A methionine, with a second right beside it, forms a greasy patch among the acidic side chains of this target, a GIY-YIG nuclease family protein from an Acetobacteraceae bacterium. Our starting point is an 86-residue minibinder. Every structure and every verdict on binding here is a computer prediction, not a measurement.

Target: MSEYVYFLKDAEKELMKIGISKEPLAEAKSLPVKIDLEASRVLPFPDKMMAEAVMEELVHFLKAFEHGENTGWYTTEAKDDLLGQAEQLGITVEPLLQ

Starting binder: QSELQKLVKEVVKELDGKDDESIDRAIDRLIDIVEKFRKKKGKKGKLDKKKIRKSLKFLLKTEDIPNPVFFNILYKFFLKLIESDQ

The two are predicted to dock like this:
């Protein structure tokens, strides 16, 4: 039902993966890197197209923070500002665990 | 700037309140705009208006002050709706 934009914090590096999933916890557990589940966040949306539109606009700010090309990974310097922008728009920021 | 961007901007600028009635009227106008552009593109599928209303209400209940991020999100959402085959 809900689609989530996720922010998965790498447990060991200052990196975060941003993407979309109906099952963000399962997504985190499927990755080949250890994820800090308690530090990870999700944004719930009613449908995939809205989640995509939001994610694309939010990550536009993150072009300079890309870790590799088209990997979905970013360094974490702008994380708080990005989540703050989401909150300013009235988007709920939820912990991944719950 | 495209014709779509101008029409969407006009609807957002004319939104004076955050009451349900004002938001519903804005949503109706936005759906009409999307349907017009889908027709121009030859799209035949029907939009799930109930789902779209939920998404647009989610977005339109933001802060009163116009925000470029808000507009860009709305525009991106509309491009996806116009290109959708569902």
């Amino acid at each position: 039902m809900s689609e989530y934009v996720y922010f998965l914090k790498d447990a060991e590096k200052e990196l975060m993966k941003i993407g979309i999933s109906k099952e963000p916890l399962a997504e985190a557990k499927s990755l080949p890197v250890k994820i800090d589940l308690e530090a990870s966040r999700v944004l719930p949306f009613p449908d995939k197209m809205m989640a995509e539109a939001v994610m694309e606009e939010l990550v536009h700010f993150l072009k300079a923070f890309e870790h590799g090309e088209n990997t979905g990974w970013y360094t974490t310097e702008a994380k708080d500002d990005l989540l703050g922008q989401a909150e300013q728009l009235g988007i709920t920021v939820e912990p991944l665990l719950q | 700037q495209s014709e779509l961007q101008k029409l969407v901007k006009e609807v957002v600028k004319e939104l004076d309140g955050k009451d349900d009635e004002s938001i519903d009227r804005a949503i109706d106008r936005l759906i009409d705009i999307v349907e017009k552009f889908r027709k121009k593109k030859g799209k035949k599928g029907k939009l799930d208006k109930k789902k779209i209303r939920k998404s647009l209400k989610f977005l339109l209940k933001t802060e009163d002050i116009p925000n470029p991020v808000f507009f860009n999100i709305l525009y991106k959402f509309f491009l996806k709706l116009i290109e959708s085959d569902q």

The binder meets the target mainly through helices 3 and 4 and the loop between them. Substitutions are always in the binder, and each variant is compared with the working design, the best one so far.

Q: Is the variant with p.Leu59Asn, p.Asn72Thr, p.Phe77Leu and p.Ser84Asp predicted to bind better, worse or the same?

A: Far worse. Binder Leu59 and Phe77 both rest on the target's Met50, and binder Asn72 hydrogen-bonds to its Glu57. The variant finds no reliable pose, perhaps because a polar asparagine and a smaller leucine cover the methionine poorly.

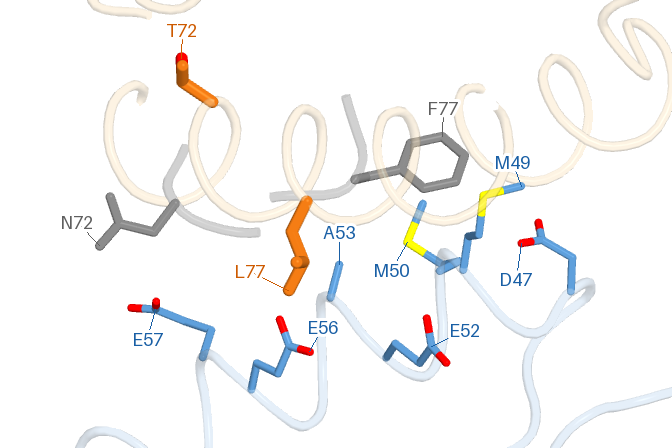
Binder p.Phe77Leu and p.Asn72Thr, overlaid on the earlier pose near target Met49, Met50 and Glu57, with old side chains gray, new ones orange and target residues blue. Throughout, dashed lines are the polar contacts of just the one model drawn; the text goes by what most predictions agree on, which may be fewer bonds.

Q: Which is expected to bind more tightly, the working design or the variant with p.Ser55Val and p.Lys76Tyr?

A: The working design, by far. Its Ser55 hydrogen-bonds to target Asp47, and its Lys76 forms a salt bridge with target Glu57. Valine cannot supply that hydrogen bond, nor tyrosine the charge, which may explain why the variant's placement is uncertain.

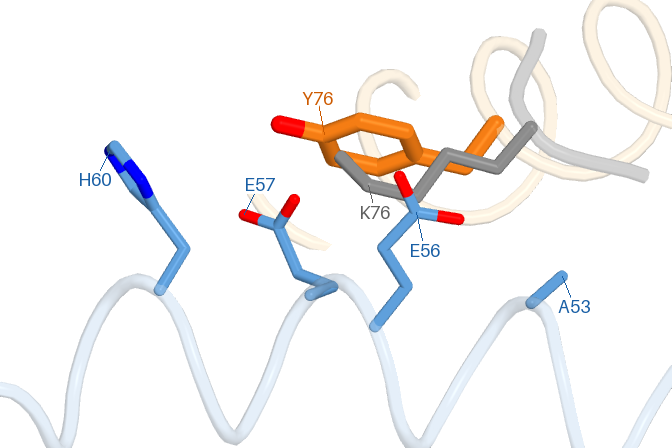
Binder p.Lys76Tyr beside target Ala53, Glu56 and Glu57.

Q: Do p.Lys54Arg, p.Ser55Val, p.Asn67Asp and p.Leu81Ile cost predicted affinity?

A: Yes, a great deal. The original side chains touch the target's Pro46, Asp47, Leu89 and Met49, respectively. No dependable complex emerges. Valine again removes the hydroxyl facing target Asp47, though the other substitutions could share the blame.

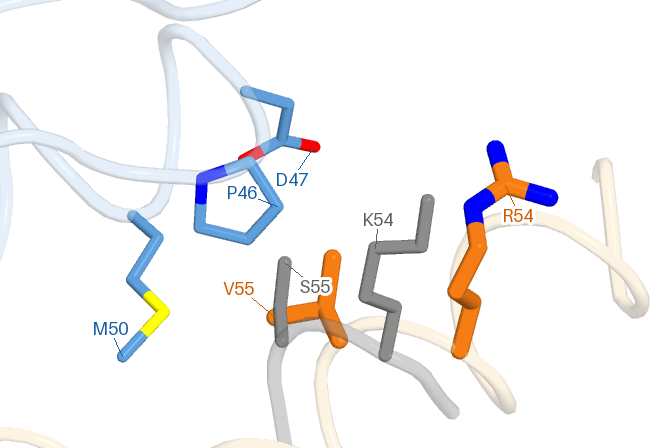
Binder p.Ser55Val and p.Lys54Arg near target Pro46, Asp47 and Met50.

Q: Does modelled binding get worse or better with p.Lys51Pro, p.Phe58Ile, p.Lys76Phe and p.Phe77Leu?

A: Much worse, most likely, and the pose is unresolved. Gone are the ring of binder Phe58, which lies against target Phe45 and Ile91, the ring over the methionines, and the charge facing target Glu57. Proline may also disturb helix 3.

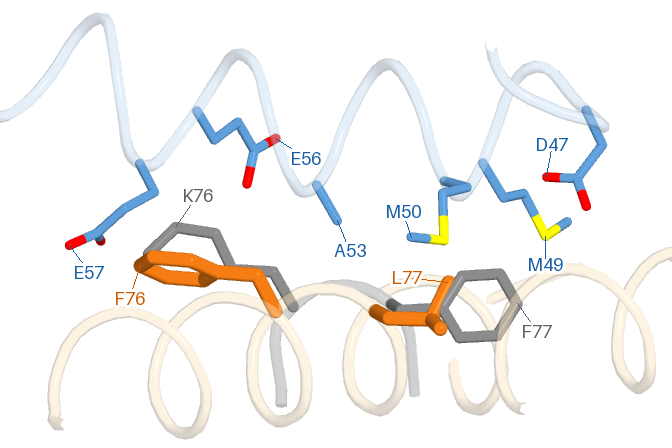
Binder p.Lys76Phe and p.Phe77Leu near target Met49, Met50 and Glu57.

Q: Is predicted binding better after p.Lys54Asn, p.Phe58Val, p.Leu59Tyr and p.Lys80Ala, or not?

A: No, it is far worse, with no trustworthy arrangement. Binder Lys80, in helix 4, pairs with target Glu52 and Glu56, which alanine cannot do. Valine at 58 probably also leaves a gap beside target Phe45.

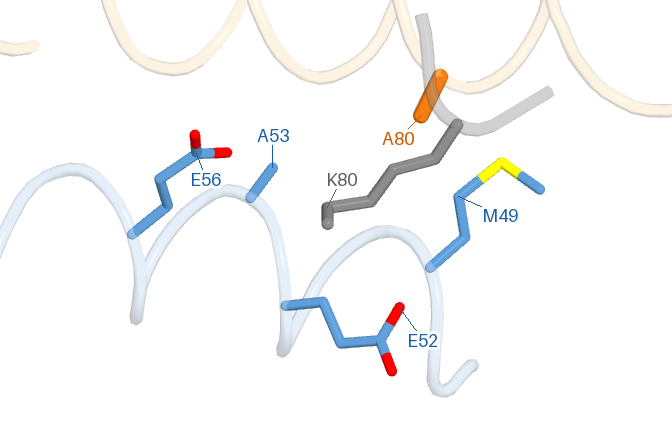
Binder p.Lys80Ala facing target Met49, Glu52 and Glu56.

Q: Do p.Ser55Asn, p.Leu59Gly, p.Glu63Lys and p.Leu81Trp make predicted binding better, worse or the same?

A: Much worse. Glycine removes the side chain that binder Leu59 lays on target Met50, while tryptophan puts a bulky ring where binder Leu81 meets target Met49. Either could matter, but the docking is too uncertain to tell.

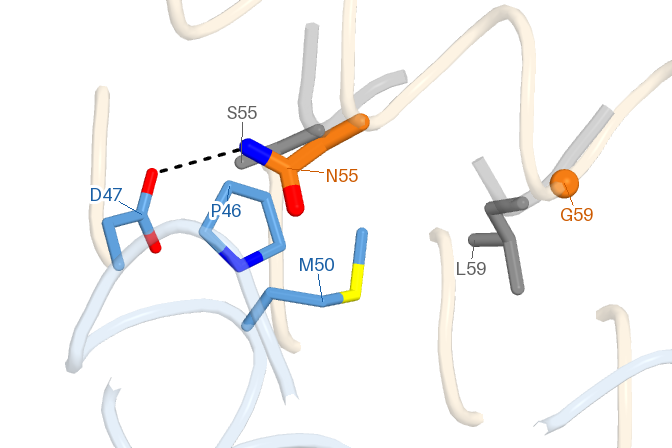
Binder p.Ser55Asn and p.Leu59Gly near target Asp47 and Met50.

Q: Compare the variant carrying p.Leu59Tyr and p.Lys76Thr with the working design: which is modelled to bind more tightly?

A: The working design, by a wide margin; the variant has no convincing pose. Threonine lacks the reach and charge that lysine offers target Glu57, and tyrosine may fit poorly against target Met50.

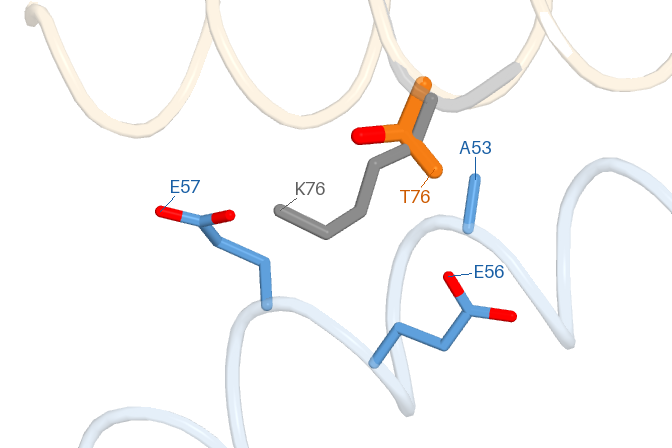
Binder p.Lys76Thr beside target Ala53, Glu56 and Glu57.

Q: Does the variant with p.Val69Thr and p.Phe77Tyr lose predicted affinity?

A: No, it gains affinity. Binder Tyr77 keeps a ring on target Met49 and Met50 and adds a hydrogen bond to target Asp47. Binder Thr69, also in helix 4, still touches target Leu89 and now hydrogen-bonds to target Gln85. Each adds a hydroxyl while keeping the old packing, so either may be responsible. Both substitutions enter the working design.

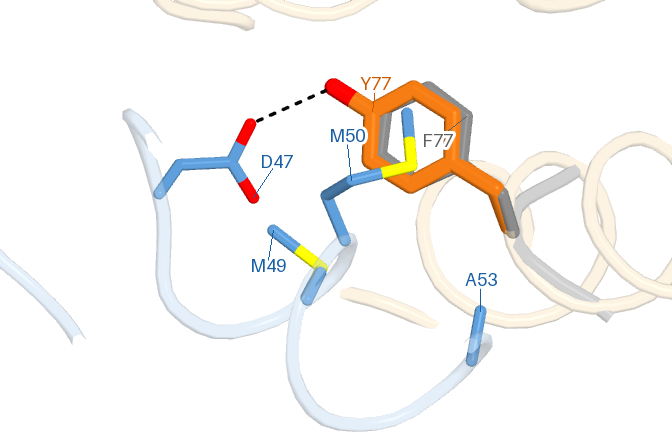
Binder p.Phe77Tyr beside target Asp47, Met49 and Met50.

Q: Is binding expected to get worse or better with p.Phe58Tyr, p.Phe70Leu, p.Tyr77Arg and p.Ser84Pro?

A: Far worse, most likely. Arginine takes the aromatic ring off the methionines, and tyrosine brings a hydroxyl to where binder Phe58 now meets target Met1, Phe45 and Pro46. With no credible pose, these remain only possible causes.

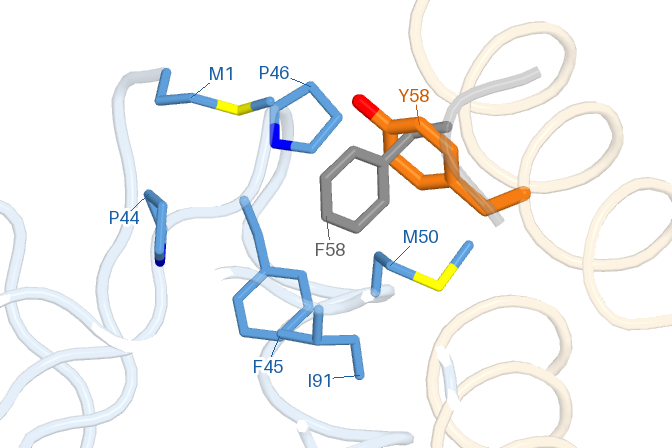
Binder p.Phe58Tyr, overlaid on the earlier pose near target Met1, Phe45 and Pro46.

Q: Is modelled binding better after p.Thr62Leu, p.Asn67Leu, p.Tyr77His and p.Leu81Tyr, or not?

A: No, it is much worse, and the binder cannot be placed reliably. Histidine is shorter and more polar than tyrosine, so it may struggle both to cover the methionines and to reach target Asp47. The other substitutions alter contacts with target Leu89 and Met49.

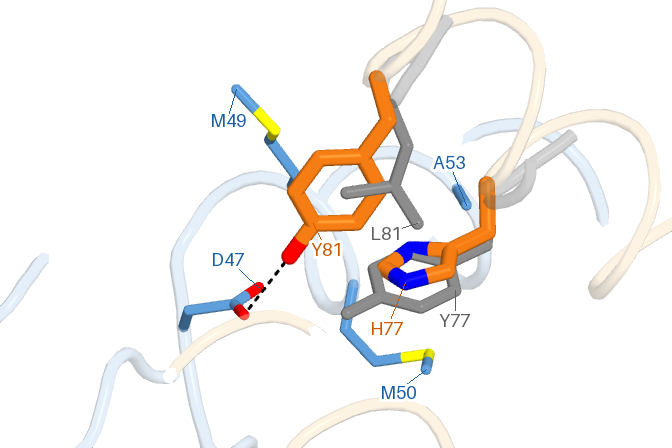
Binder p.Tyr77His and p.Leu81Tyr near target Asp47, Met49 and Met50.

Q: Is the variant with p.Lys76Arg and p.Ser84Asn predicted to be better, worse or the same?

A: About the same. Binder Arg76 keeps the salt bridge to target Glu57 and adds one to Glu56, while binder Asn84 only grazes target Met49, where serine sat closer. Either long, positive side chain seems to serve at 76. The working design stays as it is.

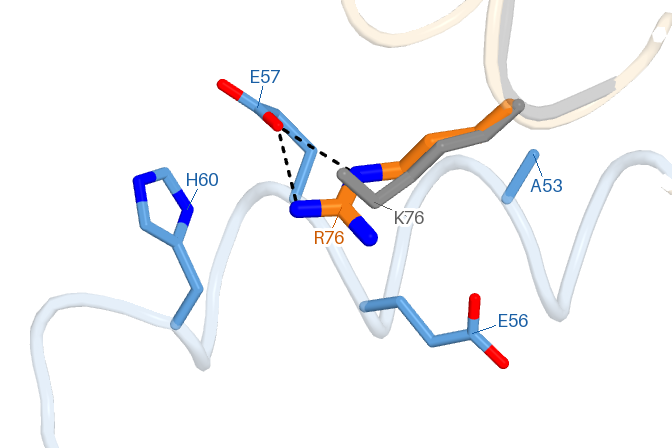
Binder p.Lys76Arg beside target Ala53, Glu56 and Glu57.

Q: Which should bind more tightly in the model, the working design or the variant with p.Phe58Leu, p.Phe70Ile, p.Asn72Gln and p.Tyr77Gln?

A: The working design, by a long way. The variant gives up the ring on target Phe45 and the ring on the methionines together. That loss of broad, flat surface plausibly explains its unsettled pose.

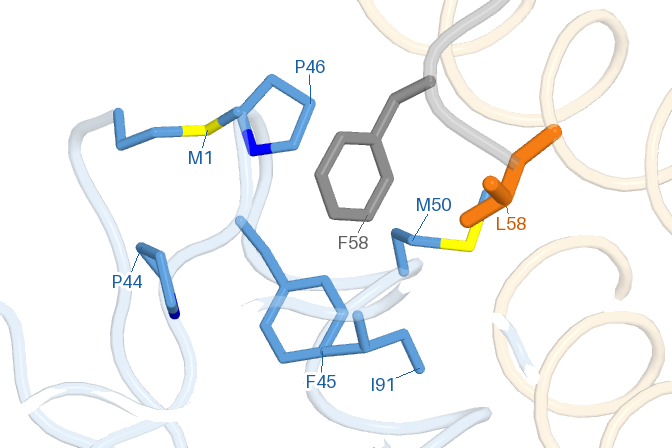
Binder p.Phe58Leu, overlaid on the earlier pose near target Met1, Phe45 and Pro46.

Q: Is predicted affinity lost with p.Tyr77Met and p.Leu81Arg?

A: Yes, heavily, and no firm pose remains. Methionine is hydrophobic but has no hydroxyl for target Asp47, and arginine replaces a greasy contact on target Met49 with a charged side chain. Their effects cannot be separated.

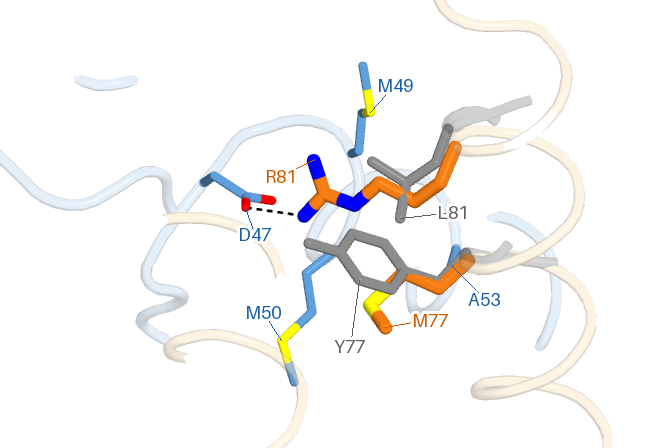
Binder p.Tyr77Met and p.Leu81Arg near target Asp47, Met49 and Met50.

Q: Does computed binding get worse or better with p.Phe58Ala, p.Asn67Asp, p.Asn72Glu and p.Tyr77Arg?

A: Much worse, most likely; the geometry of the complex is in doubt. Both central rings disappear again. Glutamate at 72 would also put a negative charge where asparagine hydrogen-bonds to target Glu57, inviting repulsion.

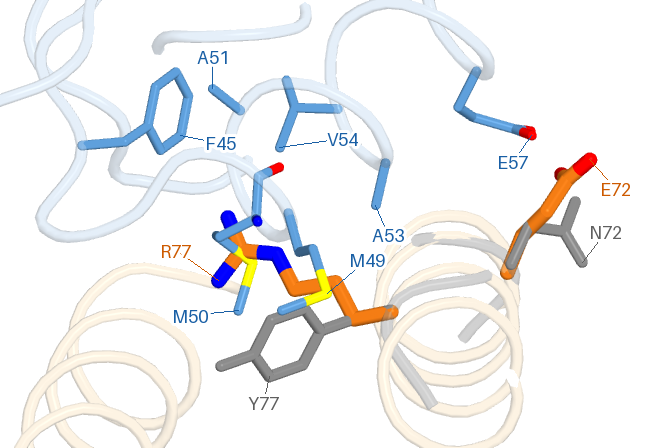
Binder p.Tyr77Arg and p.Asn72Glu, overlaid on the earlier pose near target Met49, Met50 and Glu57.

Q: Is predicted binding better after p.Leu59Ile, p.Glu63Gln, p.Asn72Ser and p.Lys80Gln, or not?

A: No, it is far worse. Binder Ile59 still touches target Met50, Ser72 retains the hydrogen bond to target Glu57, and Gln63 merely brushes the target. Binder Gln80, however, keeps only the contact with target Met49, losing the salt bridges to Glu52 and Glu56. That is the likeliest cause, though it is not isolated.

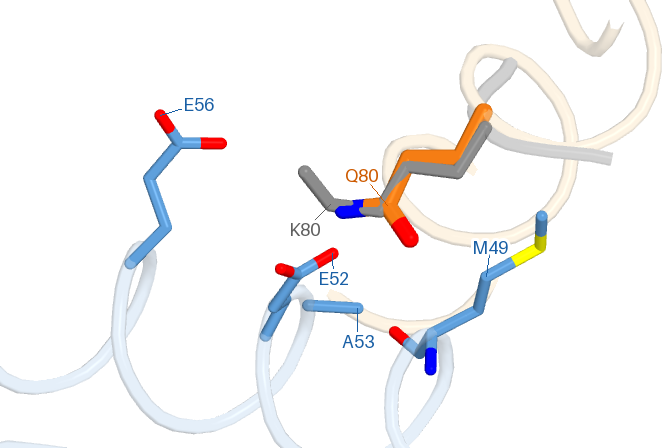
Binder p.Lys80Gln facing target Met49, Glu52 and Glu56.

Q: With p.Ser55Asn and p.Ser84Arg, is expected binding better, worse or the same?

A: Worse. Binder Asn55 still hydrogen-bonds to target Asp47, but binder Tyr77 loses its own bond there, and binder Leu59 leaves target Met50. Binder Arg84 hardly reaches target Met49. The larger side chain at 55 may be crowding its neighbours.

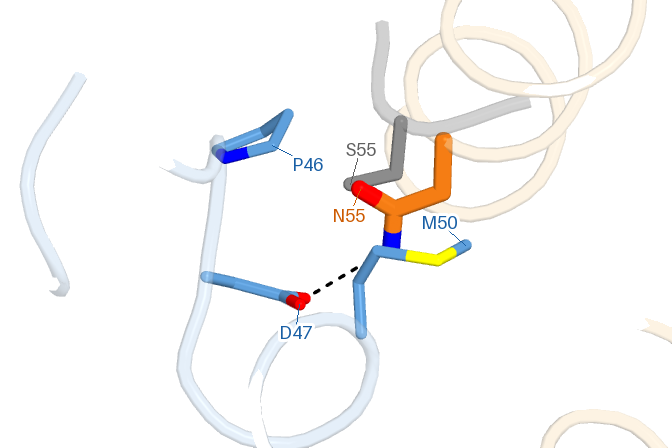
Binder p.Ser55Asn near target Pro46, Asp47 and Met50.

Q: Which has the tighter predicted binding, the working design or the variant with p.Lys51Tyr, p.Phe58His, p.Asn67Phe and p.Phe70Thr?

A: The working design, by far. Binder His58 hydrogen-bonds to the backbone of target Gly90 but abandons the packing on target Met1, Phe45 and Pro46, apparently a poor trade. Binder Tyr51 only skims target Asp47, and binder Phe67 and Thr70 make no lasting contact.

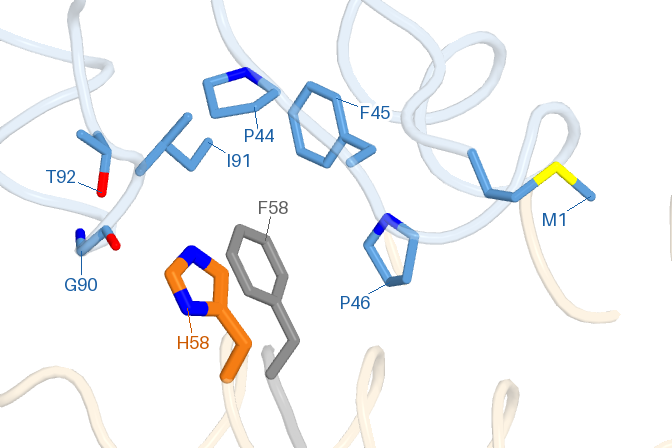
Binder p.Phe58His near target Phe45, Pro46 and Gly90.

Q: Does the variant with p.Lys51Gln, p.Phe58Trp, p.Asp64Lys and p.Asn72Arg lose modelled affinity?

A: No, it gains affinity. Binder Trp58 keeps phenylalanine's contacts and extends to target Met50 and Ile91. Binder Gln51 hydrogen-bonds to the backbone of target Pro46, and Arg72 trades a hydrogen bond with target Glu57 for a salt bridge. In the binder's loop, Lys64 lies on target Leu89 and Gly90, where aspartate had no regular contact. Broader packing and better charge matching probably outweigh losses such as binder Lys54 leaving target Pro46. All four share the credit and join the working design.

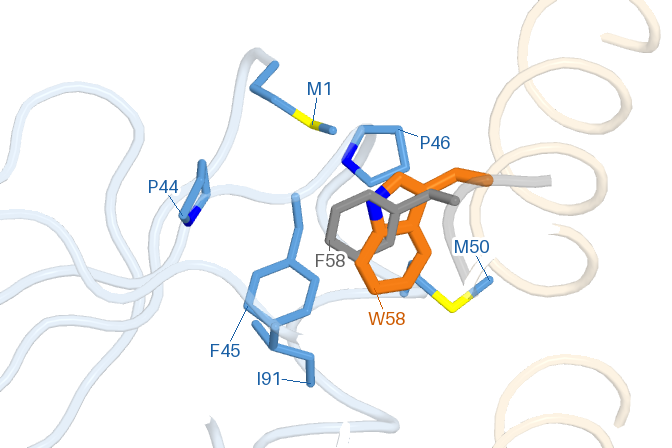
Binder p.Phe58Trp among target Met1, Phe45, Pro46, Met50 and Ile91.

Q: Does predicted binding get worse or better with p.Ser55Asn, p.Leu59Ile, p.Lys64Tyr and p.Pro66Glu?

A: Far worse, most likely. Binder Asn55 and Ile59 still meet target Asp47 and Met50, and Tyr64 extends to target Gln88. But binder Gln51 loses its backbone hydrogen bond, Trp58 leaves target Met1, and Ile65 leaves target Leu89. Replacing proline may loosen the loop, though the contacts do not fully explain so large a drop.

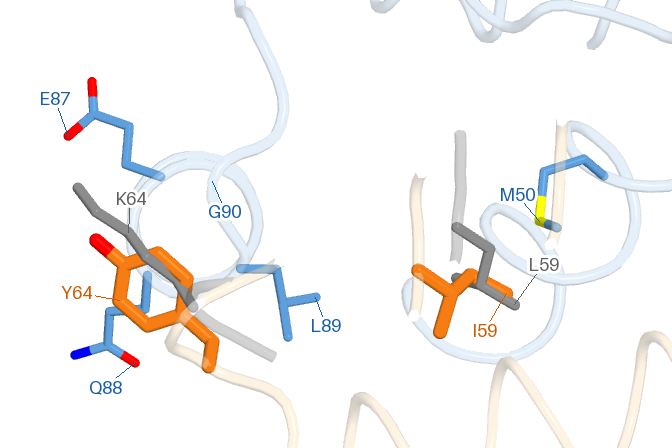
Binder p.Lys64Tyr and p.Leu59Ile near target Met50, Gln88, Leu89 and Gly90.

The best design therefore carries p.Lys51Gln, p.Phe58Trp, p.Asp64Lys, p.Val69Thr, p.Asn72Arg and p.Phe77Tyr. It is predicted to bind far better than the start, with a confidently modelled interface.

Final binder: QSELQKLVKEVVKELDGKDDESIDRAIDRLIDIVEKFRKKKGKKGKLDKKQIRKSLKWLLKTEKIPNPTFFRILYKYFLKLIESDQ

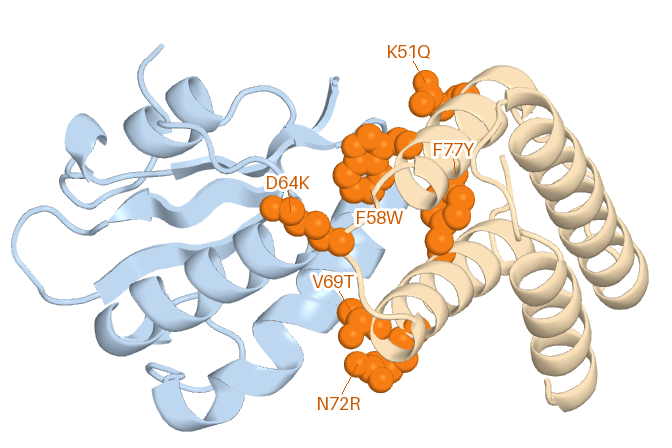
The final complex, with the target pale blue, the binder pale orange and side chains that differ from the start as orange spheres.

The predictions favor an aromatic core edged with positive charge, although the grouped substitutions leave each position's share uncertain. They prefer tryptophan at binder position 58, spanning target Met1, Phe45, Pro46, Met50 and Ile91, and tyrosine at 77, covering the target's Met49 and Met50 while hydrogen-bonding to its Asp47. Leucines at binder positions 59 and 81 complete that cover.

Along helix 4, they favor arginine at 72, lysine or arginine at 76, and lysine at 80, facing target Glu52, Glu56 and Glu57. At the margins, binder Ser55 and Gln51 supply hydrogen bonds to target Asp47 and the Pro46 backbone, while binder Lys64, Ile65 and Thr69 rest on target Leu89. The changes to avoid, on these predictions, are smaller or non-aromatic side chains at 58 and 77, neutral ones at 76 and 80, a negative charge facing the glutamates, and extra bulk at 55.